The site on this DUF59 domain-containing protein, from a Candidatus Woesearchaeota archaeon, posed a mixed chemical problem. Glutamates and lysines shared a helical surface with nonpolar side chains, beside a proline-rich loop and a hydrophobic strand. An antibody Fv had to cover the greasy parts while accommodating the charges.

Target: MISKKELIEIFEDVIDPEINIDIWTMGLIYDYKIEKDRVWIKMTFTTPTCPFGPELIEEIKSKVLNKGLEFCDIDITFEPPWKPSEDLKEMLGIVD

Starting Fv: VH: EVQLQQSGTVLARPGASVKMSCEASGYDSTYRFMHWVKQRPGQGLEWIGAINRKYGGTSYIQKFKGKAKLTAVTSTTSVYMELSSLTNEDSAVYYCTLFIFKHGEAYWGQGTLVTVSA VL: EIVLTQSPVTLSVTPGDSVSLSCRASRDVFIYLHWFQQTSHESPRLLIKYMFQQSSGIPSRFSGSGSGTDFTLSINSVETEDFGMYFCQQLITFPYTFGGGTKLEIK

Structure prediction before any mutation:
């Protein structure tokens, strides 16, 4: 069984290749559920047309399965549409 | 150039096991999933499963759990698939594939023909 | 598991005809659908990536379109080298399932 801390550390180790910031800090993880032999993850991408989406999914699955879990289920959603937090806007130099 | 080189044709009897290999070159596939696909003569493509070379993590479609076993050796660029308890239904070409999503590239090995006959 | 349903199973046409091949997903796969061509006993060839983008070296007569669940491969003016099998594959999540295929054959 993976711990909440271990799962968040995995998310912090997965870097969005366009922005070069981890997917946890970016707020791409909307929800998750940890069970004895599986993890369910609800997440998004920065846009519905992100070409790197499957690569991110494969990296997450790889790291989760490496912890000895039997399944890693990932649900992708764009509801709500992703938008950067105020902290992230400052990190990226985005001015509204 | 990315190339996936697969092991040669296998002739086997029912009930036996076979182990085949796929070796990637021209790309550092260490942290990528290598995927396996079955195609029976004149039929469609079936995704079997995938293995991550570095971490050894595997995923299988339900139909192939217990039939296929994927392994990797971290000191090489090779991955392996073992098929057990062979039947005539296992006679097929088996492809390994690699996806590089940054550019939307898909690479296929040349295929390994497995023939199961009495 | 995401089921991809391709139709028709077989499509018989004369060279020069324009055709559309359908792939329908059992749930939203967004843009993460590829189309492959297999015209010989060789490995499949990537035609269309991410729903609508032509792979490198693919003739302009091949195009893709669709929504998150309904996808179309269009071939404008079929040429003799185009006869063979066409498969869709979703790449949003494991297992990376394929459609059953459409056979494009000469009438």

All structures and binding outcomes here came from computation, and none was measured. Each chain is numbered sequentially; binder residues carry HC (heavy chain) or LC (light chain), and unlabelled residues are the target's.

The starting design served as the running best until a mutant surpassed it. Its HC lay along the target helix from P54 to N66, while its LC reached the F45 to P51 loop, I76 and F78, and shared the helix around E58.

HC G57->L + LC F30->G was predicted to impair binding. HC G57 in CDR-H2 had only grazed L65, whereas LC F30 in CDR-L1 had rested against I76 and F78. The mutant could not be placed reliably. Losing the ring may have uncovered that hydrophobic patch, though the added leucine could also have been responsible.

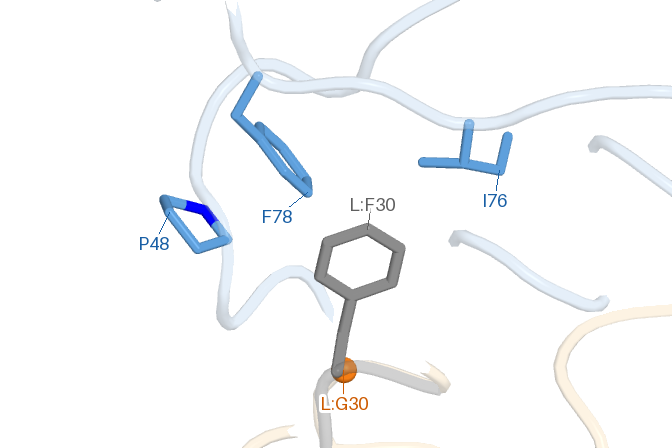
LC F30->G laid onto the earlier design's pose near P48, I76 and F78, with the old side chain gray, the new one orange and target residues blue. Throughout, dashed lines are the polar contacts of just the one model drawn; the text goes by what most predictions agree on, which may be fewer bonds.

HC F33->L + LC Y50->F was also predicted to bind worse. HC F33 in CDR-H1 had lain against E58 and S62, and LC Y50 in CDR-L2 had touched P51 and hydrogen-bonded to its backbone. Leucine offers less surface and phenylalanine lacks the hydroxyl, but with no dependable model, neither could be singled out.

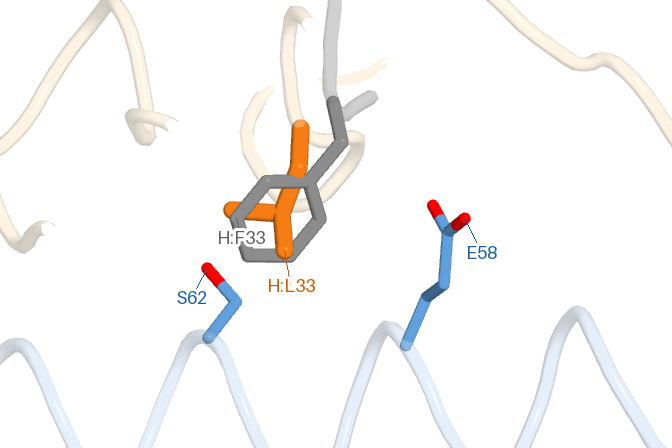
HC F33->L beside E58 and S62.

LC F30->Y alone was predicted to impair binding. It added just a hydroxyl to the ring covering I76 and F78, yet the binding geometry became uncertain. A polar group may have been costly to bury there.

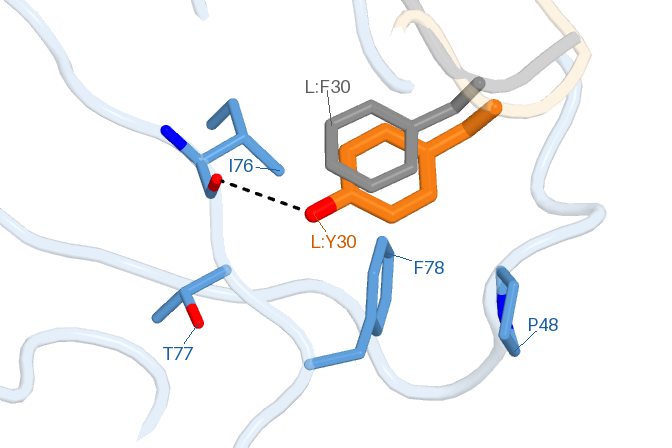
LC F30->Y with P48, I76, T77 and F78.

For LC F94->Y, the prediction was again worse binding. This CDR-L3 phenylalanine had leaned on E58 and K61, whose side chains have nonpolar stems. A hydroxyl might seem suited to their charged tips, but no trustworthy pose emerged, and the contacts left the loss unexplained.

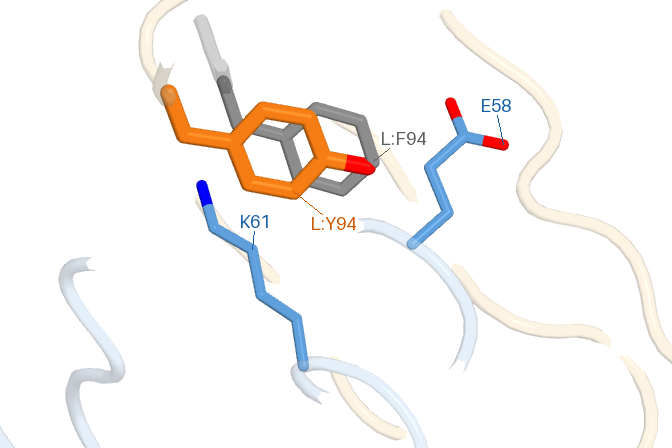
LC F94->Y near E58 and K61.

HC G57->T + LC I92->L was predicted to improve binding. Threonine turned a glancing contact with L65 into real packing, while the CDR-L3 leucine kept I76 and let go of I57. Elsewhere, HC Y31 reached E59 and K63, HC R32 bonded to the E55 backbone, and HC F101 left the helix. Filling the space beside L65 plausibly helped, though the mutations were not separated. Both entered the running best.

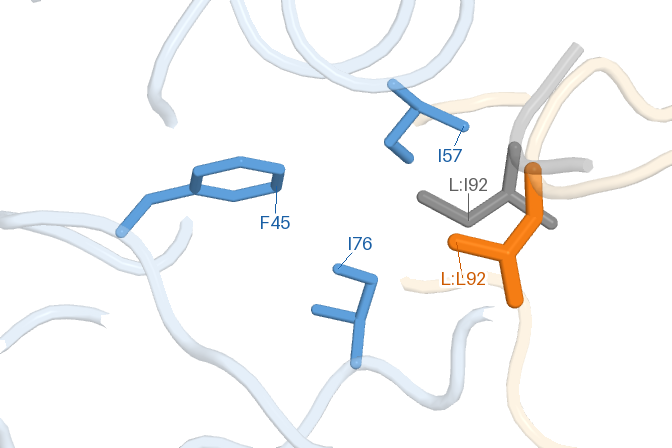
LC I92->L among F45, I57 and I76.

HC T57->K + LC Y50->D was predicted to bind worse. Lysine still lay against L65, but the short aspartate lost the tyrosine's hold on P51 and P54, including the backbone hydrogen bond. HC F101 returned to the helix as HC I100 and the HC R32 backbone bond slipped away. Uncovering the prolines seemed the likelier cost.

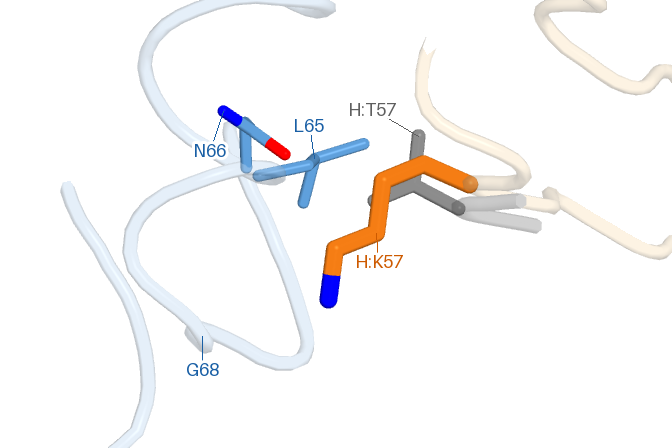
HC T57->K near L65, N66 and G68.

LC F94->L + LC Y96->F was predicted to impair binding severely. LC F94 had contacted K61, and LC Y96, also in CDR-L3, had hydrogen-bonded to E58. No reliable complex was obtained. Phenylalanine cannot donate that bond, so the carboxylate may have been left facing a nonpolar ring.

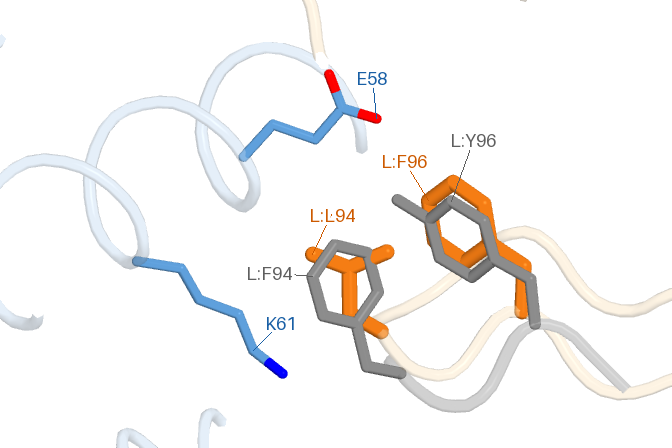
LC F94->L + LC Y96->F with E58 and K61.

LC L92->F + LC T93->I was likewise predicted to bind far worse. The leucine had fitted against I76, and the threonine had only brushed K61 and I74. The mutant's position was unresolved; a bulky ring could have crowded the strand, or isoleucine could have disfavored a partly polar spot.

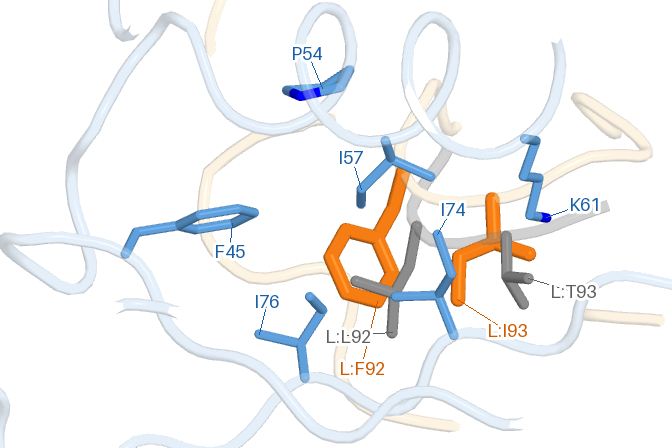
LC L92->F + LC T93->I amid F45, I57, K61, I74 and I76.

With LC Y32->I + LC L92->F, predicted binding was much worse too, and the pose again doubtful. LC Y32 in CDR-L1 had touched F45, G53 and P54 while hydrogen-bonding to the C50 backbone, a double role that isoleucine cannot fill. The phenylalanine replacing leucine beside I76 remained a suspect as well.

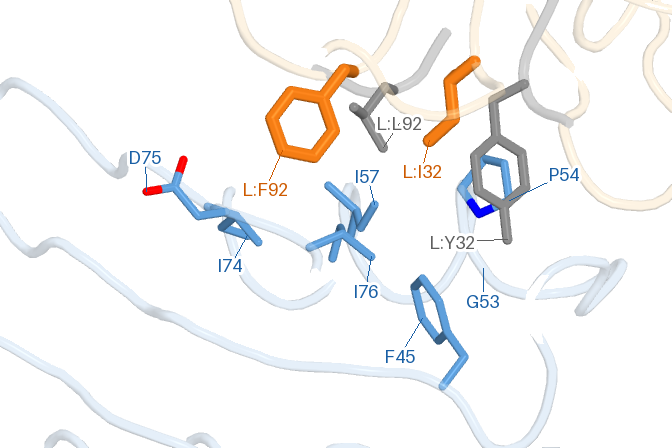
LC Y32->I + LC L92->F near F45, G53, P54, I57 and I76.

HC F33->W + LC T93->N was predicted to bind better. Tryptophan kept the contacts with E58, K61 and S62 and added a hydrogen bond to the E58 backbone, which its indole NH allows. Asparagine replaced a marginal contact with a bond to the I74 backbone. HC N52 and HC F101 gained helix contacts, while HC Y31 and HC R32 lost their recently acquired ones. Either new bond could have helped, and both mutations were carried forward.

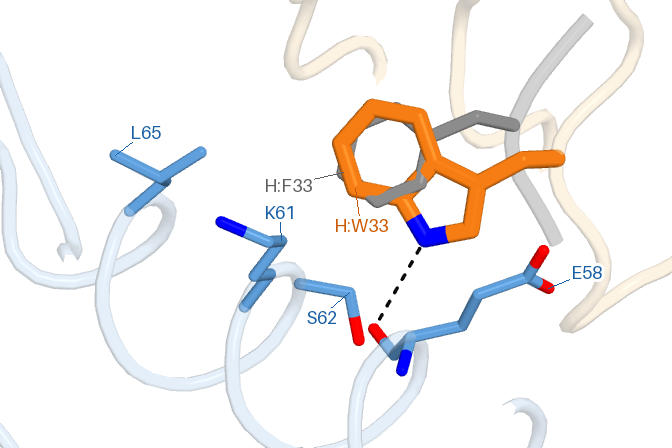
HC F33->W against E58, K61, S62 and L65.

HC Y55->D was predicted to impair binding. The CDR-H2 tyrosine had covered S62 and N66; aspartate made only a hydrogen bond to S62. HC R32, HC W33 and HC N52 each shed a contact too. One polar bond apparently could not replace the ring's broad surface.

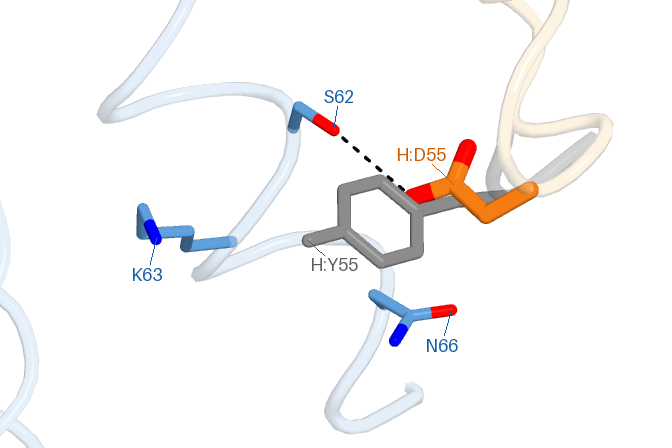
HC Y55->D beside S62, K63 and N66.

LC Y32->T + LC N93->I was predicted to bind far worse and gave no credible placement. Threonine was probably too short to span F45, C50 and P54 as tyrosine had, and the isoleucine side chain could not bond to I74. Backbone hydrogen bonds at both C50 and I74 were thus at stake.

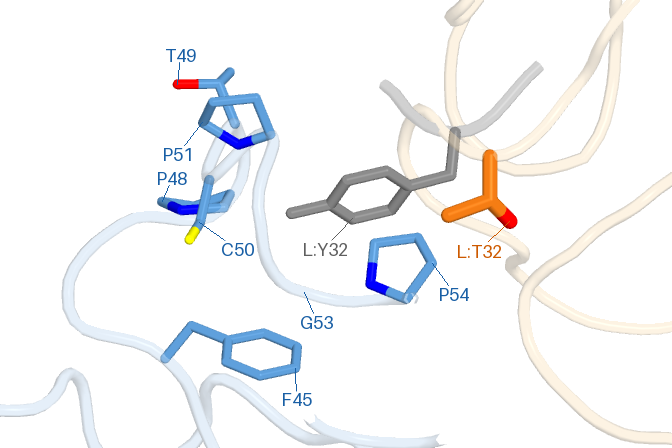
LC Y32->T with F45, the P48 to P51 stretch, G53 and P54.

HC F101->T + HC K102->L was predicted to impair binding greatly. These CDR-H3 residues had covered P54, E55, E58 and F52, and neither replacement held any lasting contact. LC Y50 also came away from P51, suggesting that this loop supported the neighboring interface.

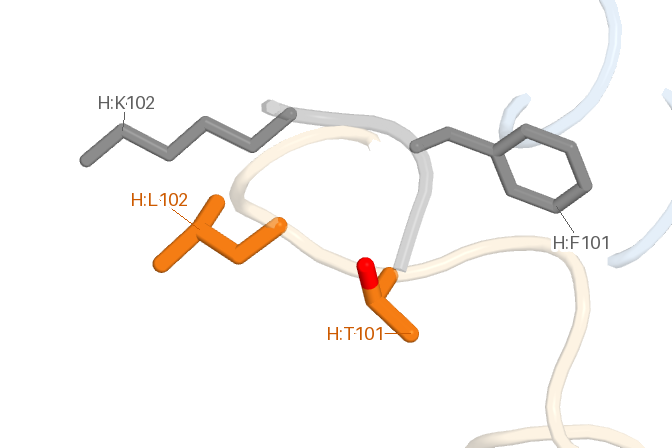
HC F101->T + HC K102->L with the old binder laid onto the new pose and no target residue near enough to draw.

LC Y96->R was predicted to improve binding. Where tyrosine had offered E58 a neutral hydrogen bond, arginine lay along it and formed a salt bridge. HC W33 gained L65 and HC F101 traded E58 for F52, although HC R32 lost its salt bridge to E55. This single mutation suggested that E58 favored a positive partner here, and it joined the running best.

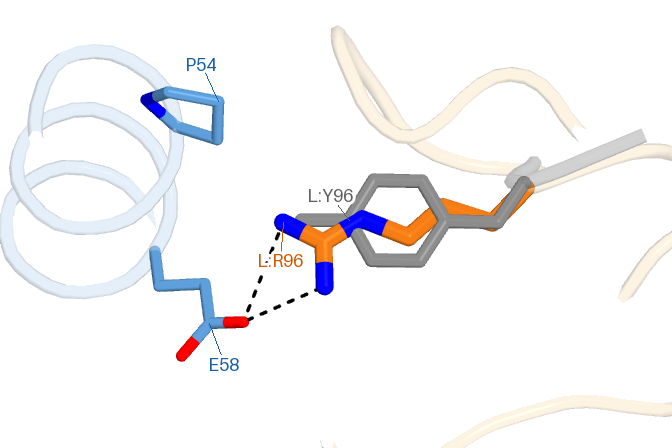
LC Y96->R near P54 and E58.

HC T57->V + LC N93->D was predicted to bind better still. Valine, shaped like threonine but wholly nonpolar, kept L65 and N66 and added S62. Aspartate exchanged hydrogen bonds to K61 and the I74 backbone for a salt bridge with K61. Either the packing or the charge pair could explain the gain, and both mutations were kept.

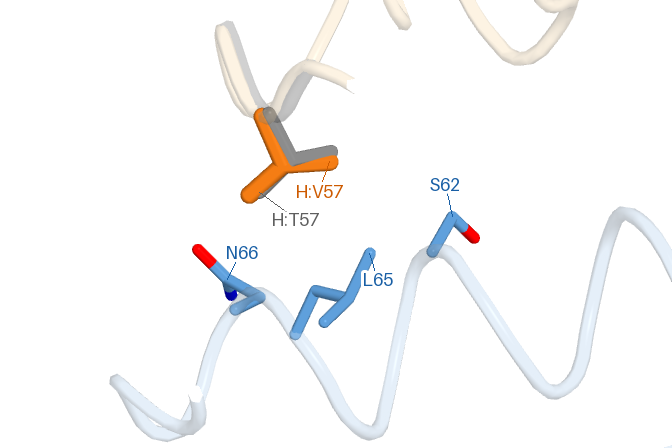
HC T57->V against S62, L65 and N66.

LC Y32->L + LC R96->Y was predicted to impair binding. Leucine retained P54 but lost F45 and C50, including the backbone bond, while the E58 salt bridge reverted to a hydrogen bond. HC F101 ceded F52 to HC K102, and LC R27 paired with D75, without making up the loss. Both mutations probably contributed.

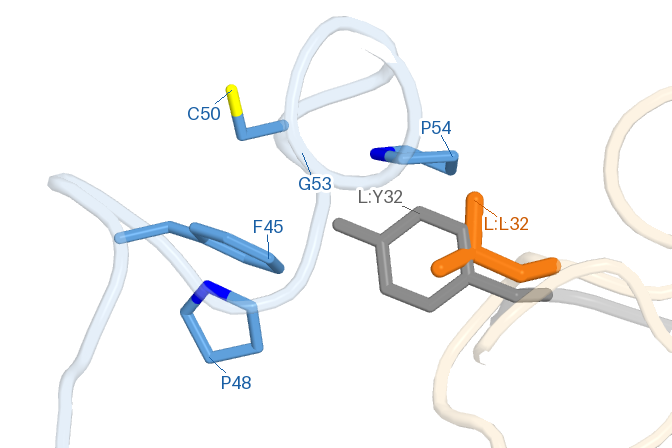
LC Y32->L with F45, P48, C50, G53 and P54.

LC F94->L + LC R96->K was predicted to leave binding about unchanged, so the running best stood. Lysine preserved the E58 salt bridge, though leucine lost E58 and hardly reached K61, and LC L92 lost I76. The charge seemed to matter more than the packing. This also pointed to LC Y96->F as the earlier pair's problem, albeit in a different background.

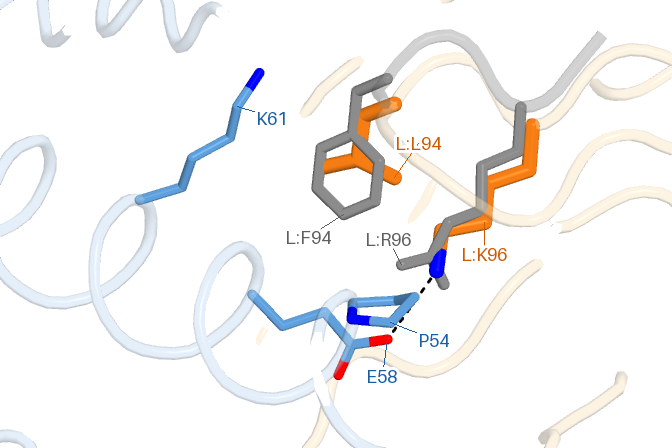
LC F94->L + LC R96->K near P54, E58 and K61.

HC N52->Q + LC D93->N was predicted to bind about equally well and was not adopted. Glutamine in CDR-H2 touched S62 as asparagine had, and LC N93 swapped the K61 salt bridge for hydrogen bonds to K61 and the I74 backbone. The two arrangements looked interchangeable, hinting that HC V57 had supplied the earlier gain, though no mutant isolated it.

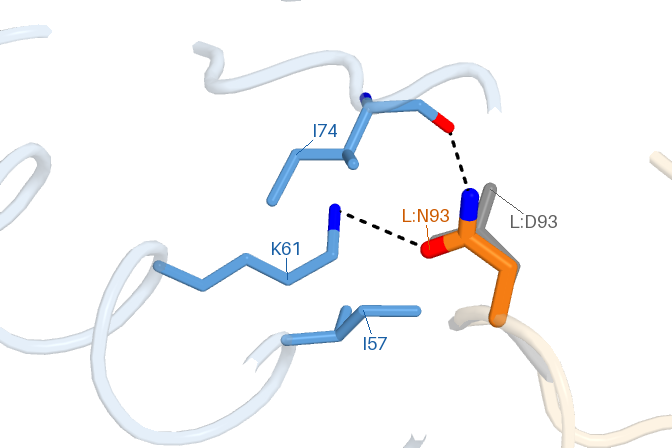
LC D93->N among I57, K61 and I74.

The overall best carried HC F33->W + HC G57->V + LC I92->L + LC T93->D + LC Y96->R. It was predicted to bind far better than the start, with a confidently modelled interface in which HC R32 also paired with E58.

Final Fv: VH: EVQLQQSGTVLARPGASVKMSCEASGYDSTYRWMHWVKQRPGQGLEWIGAINRKYGVTSYIQKFKGKAKLTAVTSTTSVYMELSSLTNEDSAVYYCTLFIFKHGEAYWGQGTLVTVSA VL: EIVLTQSPVTLSVTPGDSVSLSCRASRDVFIYLHWFQQTSHESPRLLIKYMFQQSSGIPSRFSGSGSGTDFTLSINSVETEDFGMYFCQQLLDFPRTFGGGTKLEIK

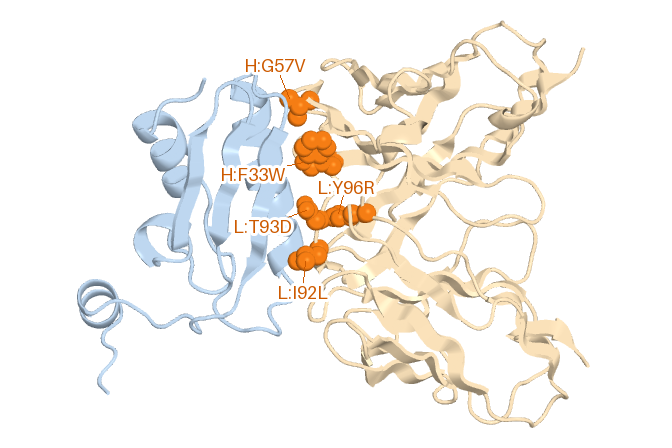
The whole final complex, with the target pale blue, the binder pale orange and side chains that differ from the start as orange spheres.

The predictions favored a positive charge at LC 96 facing E58, and aspartate or asparagine at LC 93 facing K61. Along the helix, they favored tryptophan at HC 33, tyrosine at HC 55 and a compact valine at HC 57, with CDR-H3 keeping HC F101 and HC K102. The proline-rich loop suited tyrosines at LC 32 and LC 50, which combined ring packing with backbone hydrogen bonds, while I76 and F78 suited LC L92 and LC F30.

They disfavored adding a hydroxyl at LC 30 or LC 94, and aspartate at HC 55. On the weaker evidence of paired mutations, they also argued against replacing the loop-binding tyrosines, shrinking HC F101, or placing phenylalanine at LC 92 or LC 96 or isoleucine at LC 93.